Biochemist: The target is a thioesterase domain-containing protein from Streptococcus: MTTEVTESALNYYGNAHGGYLFTLCDQMAGIMARSTGVDAVTLQANVNYLKAGHLGDRLTIEGTFLHKGRKAQLIEVTARNQDGLLLTKVSVTMFVTS

The starting antibody Fv, with heavy (HC) and light (LC) chains each numbered sequentially, is: VH: QVQLTESGPGLVAPSQSLSITCTVSGFSDTLYNMHWVRQPPGKGLEWLVVILGKDKKFYNSALKSRLSISKDNSKSQVFLKMNSLQTDDTAMYYCARERAFSYWGQGTTLTVSS VL: DIELTQSPATLSVTPGDSVSLSCRASQSVDDDLHWYQQKSHESPRLLIKYADILDSGIPSRFSGSGSGTDFTLSINSVETEDFGMYFCQQSNGLPFTFGGGTKLEIK

Predicted complex (target, then binder):
Amino acid sequence: MTTEVTESALNYYGNAHGGYLFTLCDQMAGIMARSTGVDAVTLQANVNYLKAGHLGDRLTIEGTFLHKGRKAQLIEVTARNQDGLLLTKVSVTMFVTS
Amino acid sequence: QVQLTESGPGLVAPSQSLSITCTVSGFSDTLYNMHWVRQPPGKGLEWLVVILGKDKKFYNSALKSRLSISKDNSKSQVFLKMNSLQTDDTAMYYCARERAFSYWGQGTTLTVSS
Amino acid sequence: DIELTQSPATLSVTPGDSVSLSCRASQSVDDDLHWYQQKSHESPRLLIKYADILDSGIPSRFSGSGSGTDFTLSINSVETEDFGMYFCQQSNGLPFTFGGGTKLEIK
């Protein structure tokens, strides 16, 4: 599943703003989990901030199922800028509650 | 498929103002970040200004008092204005897209001369 | 302003030679360093973005390396179409700045 964010609240001069990039990736994981017809909550997330994002970046958020179990789903989410540069990678474990 | 084309006056007298236009052609979203960069004859490149897709603007501080940038999304155009021209403003003026400039216009020459 | 210093200023080579061009930044620019080729009477052309990523359509004989303050553009087996000017550019901080260029010319 892929979405594009065409504007960013990132600091134009700063390092990657972890909270913003993580929020986009967590939202993607939530959408993907719900798309399988279940209720789910985030059990665990691991985030790697690889490159700084900049104000004005156009971000592509991409999620991929690595495991889709009855009780747990593992989702990898990446954030890339307009030049294809990988900025953030998040591994999310969703716990199925329904 | 995206093309950038600059147009401008060519020759301008000292103390006058420059107005140049970058026209974007092809299918494109109006949210791209657009930059102006200049190159004096036989010299290197100087970054001037950016306008972001959400219209926030950042200027080269050395020229900020003389520069303005704007855009008209309905016409797919970006405008650079520079006041109080001097002979050392003679250069090729380029518009370029994004942060690593993968798209450049062909440039428009400005000559500032009496 | 972040100053980019390119060396050498001029490099004279025979087609088939392999060459390296240097760009040094006055402070760390992380990987926010890009390389351009400019031939006579042409607009700059992006070759390498973010220190080591080849732009689409650029021949594989071009490569980039480095991070922080020291960067290198390498051309393996120079072809006649490669002669011209080469510039580095940083996008880590405003104003964006360019190096003074290296002229690659036929010996």

Structural biologist: All structures and binding outcomes here are computed predictions, not measurements.

Biochemist: What does HC L31S do? That CDR-H1 leucine rests against target T6.

Structural biologist: The modelled interface deteriorates, and the variant has no reliable placement. Serine may be too small and polar to replace the leucine's packing.

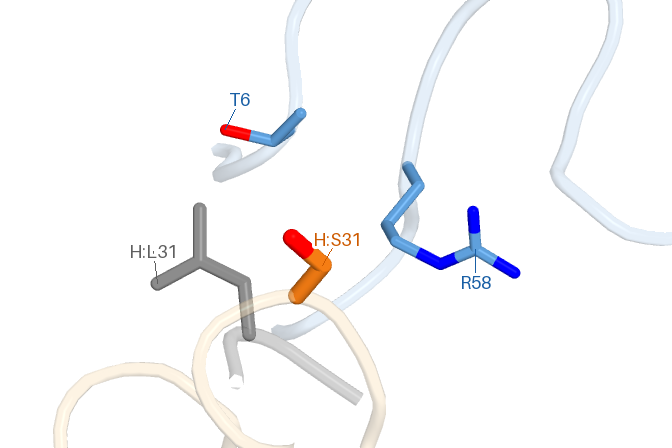
HC L31S, overlaid on the earlier pose near target T6 and R58, with the old side chain gray, the new orange and target residues blue. Only one of the repeated predictions is pictured each time, with dashes for its possible hydrogen bonds; the discussion ignores those that don't recur across predictions.

Biochemist: And HC R99E? This CDR-H3 arginine contacts target H54, hydrogen-bonds to the L55 backbone and forms a salt bridge with D57.

Structural biologist: Again the modelled interface deteriorates, leaving the pose uncertain. Glutamate would bring a negative charge toward D57 and cannot donate that hydrogen bond.

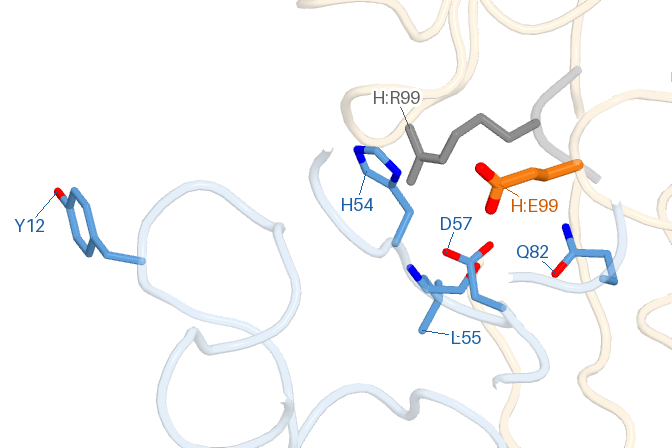
HC R99E with target H54, L55 and D57.

Biochemist: What about HC V50Y + LC G93Y? The old residues just graze target Y12 and Y13, respectively.

Structural biologist: The modelled interface deteriorates, with no dependable binding geometry. The added rings may crowd their surroundings, but I cannot separate their effects.

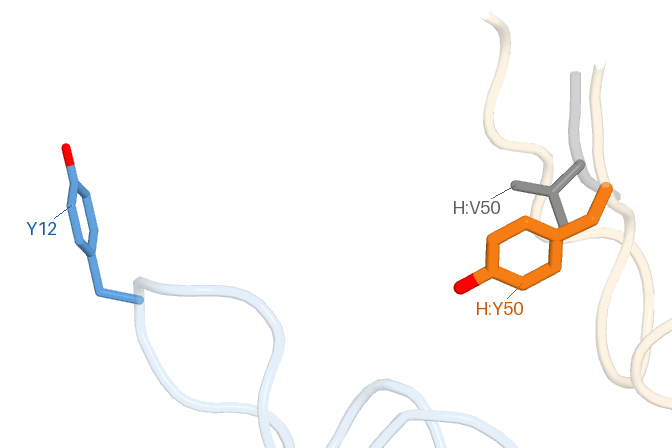
HC V50Y with target Y12.

Biochemist: Next is HC N33L + HC L52F + LC S91N. HC N33 hydrogen-bonds to the target's G56 backbone, HC L52 lies against L55 and G56, and LC S91 brushes H54.

Structural biologist: Together they make the modelled interface deteriorate, and no convincing pose emerges. Leucine cannot supply the asparagine's hydrogen bond, although any of these changes could be responsible.

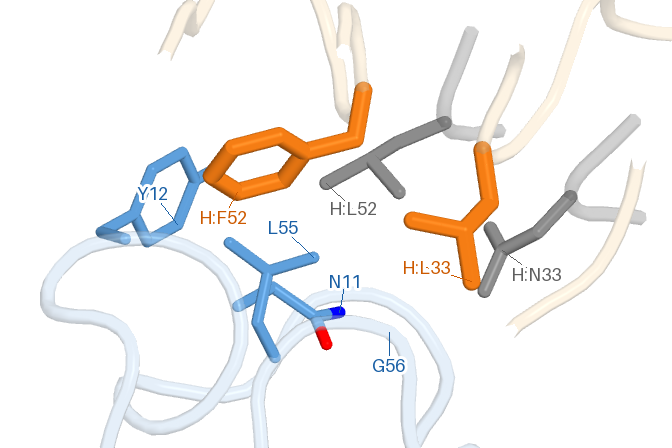
HC L52F + HC N33L with target L55 and G56.

Biochemist: How does HC V50L + LC Y50R fare? The valine skims target Y12, while the CDR-L2 tyrosine hydrogen-bonds to N81 and D83 and presses against D83 and L85.

Structural biologist: The modelled interface deteriorates, and the placement is again unclear. Arginine might seem suited to D83, but it sacrifices the ring's packing. The valine change could also matter. The starting design remains the reference.

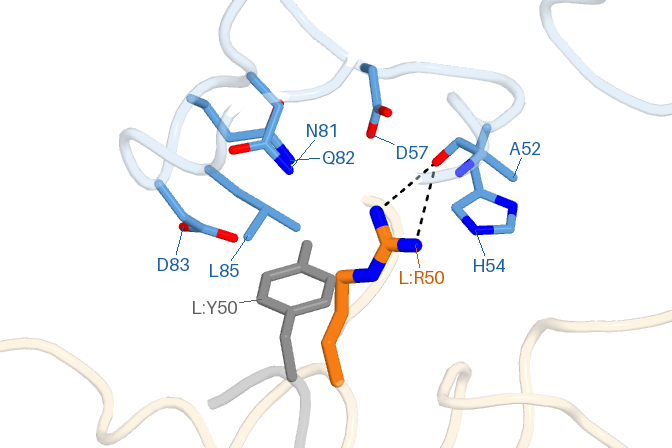
LC Y50R with target N81, D83 and L85.

Biochemist: What happens with LC L94F, in CDR-L3, where leucine leans on target Y12?

Structural biologist: The modelled interface improves greatly, and this becomes the reference. The pose shifts, leaving LC F94 only lightly touching target L55. In CDR-H2, HC K54 gains packing and a backbone hydrogen bond with target E4, and HC K56 forms a salt bridge with E7. The benefit probably comes from this repositioning more than from the ring's own contact.

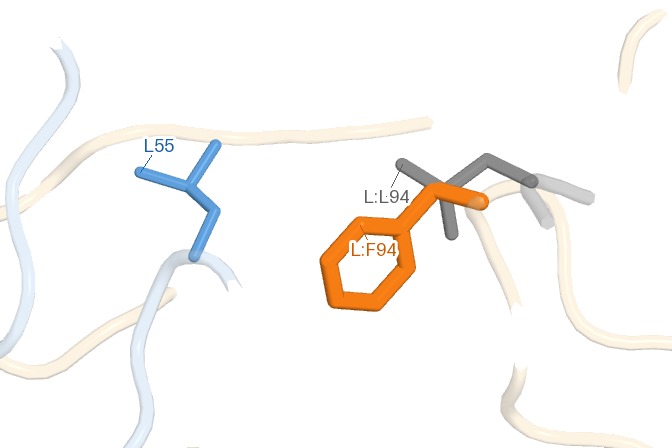
LC L94F near target L55, with the old binder overlaid on the new pose.

Biochemist: Then HC K54F? Besides its backbone bond to target E4, the lysine lies along E4 and T6.

Structural biologist: Here the modelled interface improves, so we carry the change forward. Phenylalanine keeps those contacts and reaches target L55, while HC K56 adds packing with E7. A broad hydrophobic ring seems to cover this patch better than lysine.

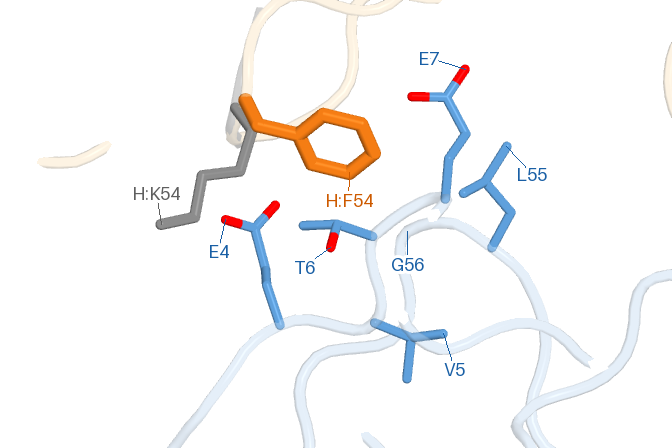
HC K54F with target E4, T6, E7 and L55.

Biochemist: Consider HC N33Q + HC E98Y. The asparagine bonds to the target's G56 backbone; the CDR-H3 glutamate forms a salt bridge with R58 and contacts Q82.

Structural biologist: The modelled interface improves, and both changes enter the reference. The longer glutamine retains the G56 bond and adds packing and a hydrogen bond with target Q82. Tyrosine gives up the salt bridge but stays against Q82. HC Y32 gains contact with Q82 and loses E4, HC K56 loses its E7 packing, and HC R97 no longer sits near the like-charged R58. Fuller engagement of Q82 may explain the gain, though neither change is isolated.

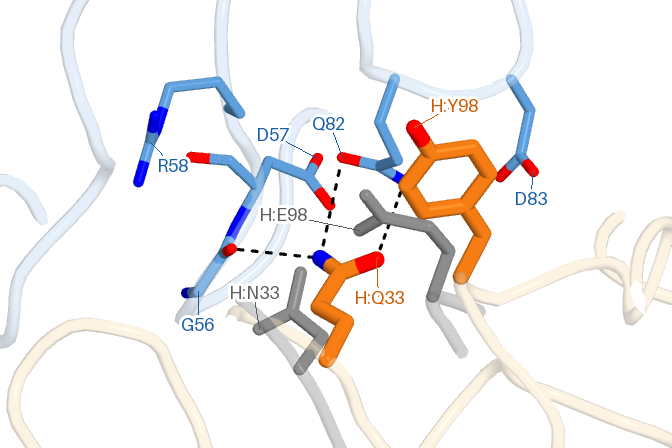
HC N33Q + HC E98Y with target G56, R58 and Q82.

Biochemist: What of HC G53K + HC F54K + HC R99H? The glycine's backbone bonds to target E4, the phenylalanine covers E4, T6 and L55, and the arginine engages H54, L55 and D57.

Structural biologist: The modelled interface deteriorates sharply. Both lysines make only glancing contacts, and histidine hydrogen-bonds to target Q82 instead of the arginine's partners. HC Y32 gains bonds to the backbone of target G56, D57 and R58, but these apparently cannot offset weakening both CDR-H2 and CDR-H3.

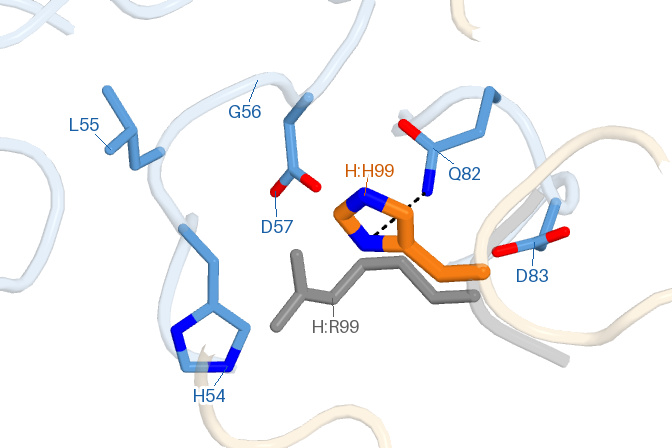
HC R99H with target H54, L55, D57 and Q82.

Biochemist: And HC G53S + HC F54L, replacing that same glycine beside target E4 and the ring over E4, T6 and L55?

Structural biologist: The modelled interface deteriorates markedly. Serine hydrogen-bonds to E4, but leucine hardly reaches T6, and HC L52 loses its packing with target G56. Leucine may cover too little surface, or the loop may need glycine's flexibility.

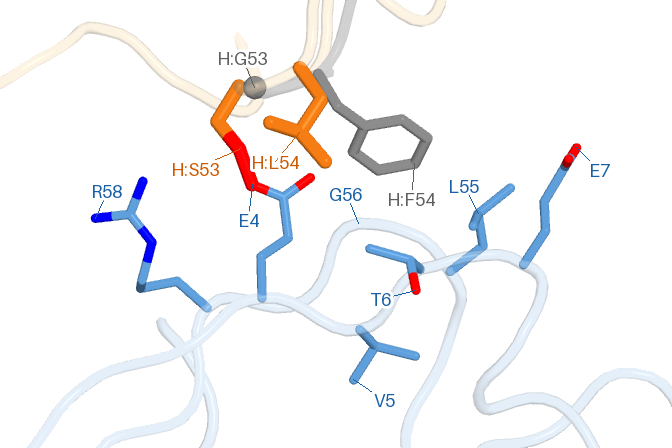
HC F54L + HC G53S with target E4, T6, L55 and G56.

Biochemist: Suppose HC F54R alone replaces the ring contacting target E4, T6 and L55.

Structural biologist: That makes the modelled interface deteriorate. Arginine bonds to E4 through its backbone, contacts E4 and T6, and adds a salt bridge with E4, but misses L55. HC Y32 also trades target Q82 for E4. As with lysine, positive charge seems worth less here than the ring's coverage.

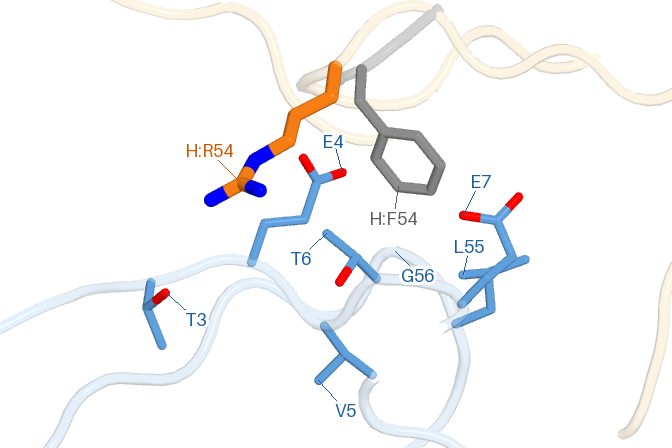
HC F54R with target E4, T6 and L55.

Biochemist: What about HC M34L, in CDR-H1? The methionine has no consistent contact with the target.

Structural biologist: The modelled interface is essentially unchanged, and the reference keeps methionine. Leucine makes no lasting contact either, as might be expected of a conservative swap away from the target.

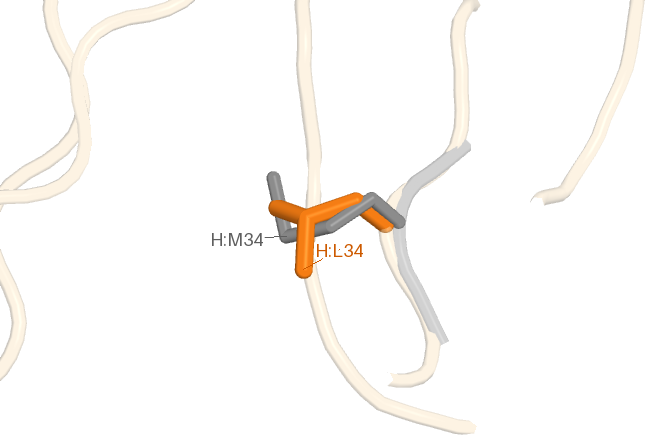
HC M34L, with no target residue close enough to draw.

Biochemist: How does HC R99L do, given the arginine's contacts with target H54, L55 and D57?

Structural biologist: The modelled interface deteriorates badly. Leucine merely brushes target D57, Q82 and D83. It can supply neither the salt bridge nor the hydrogen bond, which likely explains the loss.

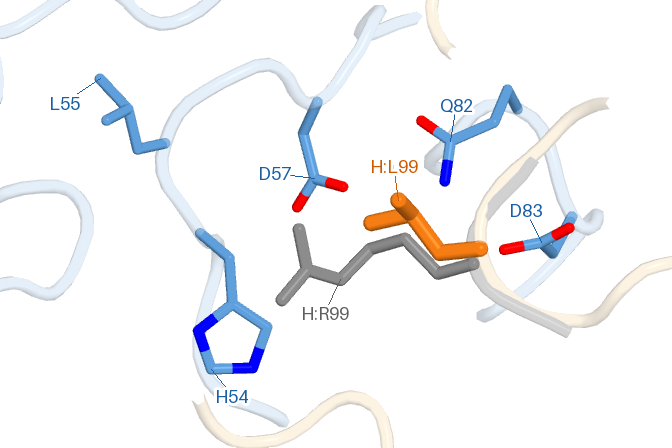
HC R99L with target D57, Q82 and D83.

Biochemist: And HC R99Y, putting an aromatic side chain among those same partners?

Structural biologist: Once more the modelled interface deteriorates steeply. Tyrosine retains only the packing with target H54. HC L52 loses target G56, and HC Y32 exchanges Q82 for E4. Contact with H54 appears insufficient without the arginine's polar interactions.

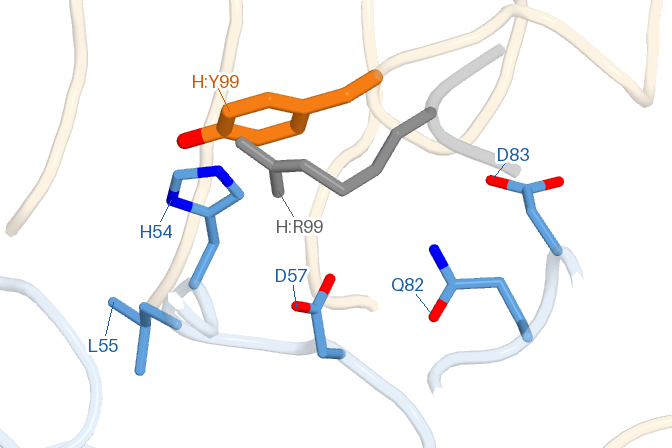
HC R99Y with target H54, L55 and D57.

Biochemist: What does HC R99P do in place of that arginine?

Structural biologist: The modelled interface deteriorates severely, with no trustworthy pose. Proline lacks the charge and reach, and may also distort CDR-H3. The reference keeps arginine.

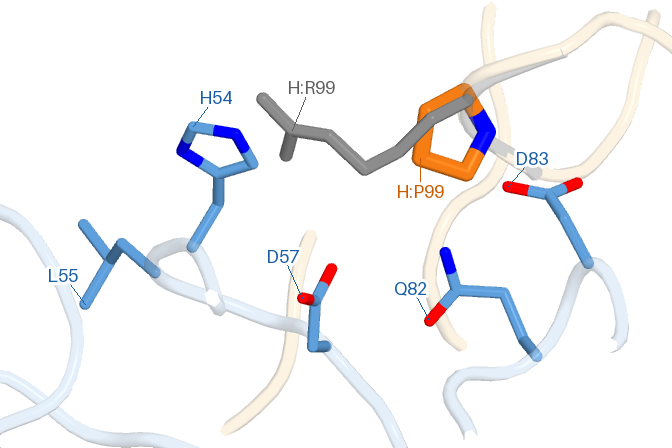
HC R99P, overlaid on the earlier pose near target H54, L55 and D57.

Biochemist: Now take HC Y32D + HC F101M + LC D32V. The CDR-H1 tyrosine lies against target R58 and Q82, the CDR-H3 phenylalanine has no persistent target contact, and the CDR-L1 aspartate hydrogen-bonds to H54.

Structural biologist: The modelled interface improves, and all three changes are kept. HC D32 forms a salt bridge with target R58, and HC Y98 gains a hydrogen bond to it, although HC R97 is again near that positive charge. Methionine stays out of contact. LC V32 only grazes target H54, which now bonds to LC N92. Restoring an acidic partner for R58 plausibly helps, but the credit cannot be divided.

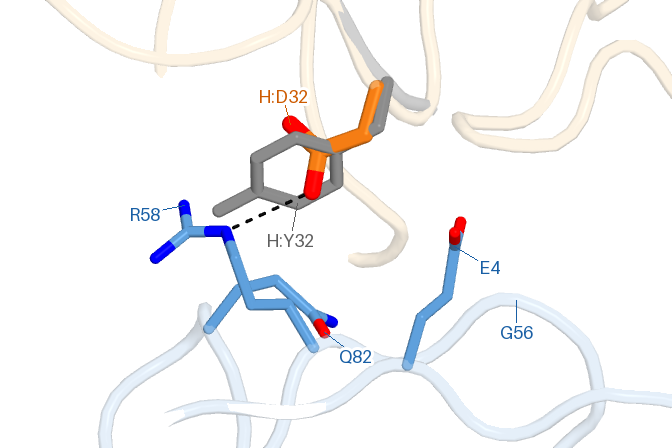
HC Y32D with target R58 and Q82.

Biochemist: Which design is best overall?

Structural biologist: That last variant, which carries HC Y32D + HC N33Q + HC K54F + HC E98Y + HC F101M + LC D32V + LC L94F. Its modelled interface is confident and greatly improved over the start: VH: QVQLTESGPGLVAPSQSLSITCTVSGFSDTLDQMHWVRQPPGKGLEWLVVILGFDKKFYNSALKSRLSISKDNSKSQVFLKMNSLQTDDTAMYYCARYRAMSYWGQGTTLTVSS VL: DIELTQSPATLSVTPGDSVSLSCRASQSVDDVLHWYQQKSHESPRLLIKYADILDSGIPSRFSGSGSGTDFTLSINSVETEDFGMYFCQQSNGFPFTFGGGTKLEIK

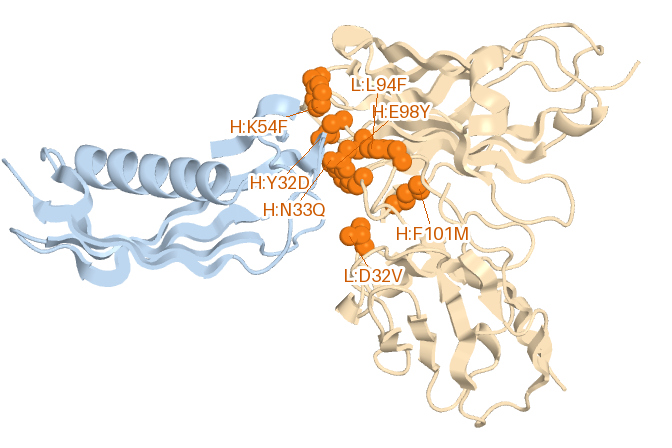
The final complex, with the target pale blue, the binder pale orange and side chains that differ from the start as orange spheres.

Biochemist: So what does this target want from a binder?

Structural biologist: The predictions favor arginine at HC 99, reaching target H54, the L55 backbone and D57. They favor phenylalanine at HC 54, covering target E4, T6 and L55, and at LC 94, where it seems to set the pose.

With less certainty, since these changes came in groups, they favor an acid at HC 32 for target R58, glutamine at HC 33 for G56 and Q82, and tyrosine at HC 98 for R58 and Q82. They also support keeping HC G53 beside target E4, HC L52 against L55, and LC Y50 against N81, D83 and L85. Salt bridges from HC K56 to target E7 and LC D31 to target K51 persist, though neither is probed.

The predictions argue against replacing HC R99, trading the HC 54 ring for a positive charge, or shrinking HC L31 to serine, and they suggest caution with larger residues at HC 50 and HC 53.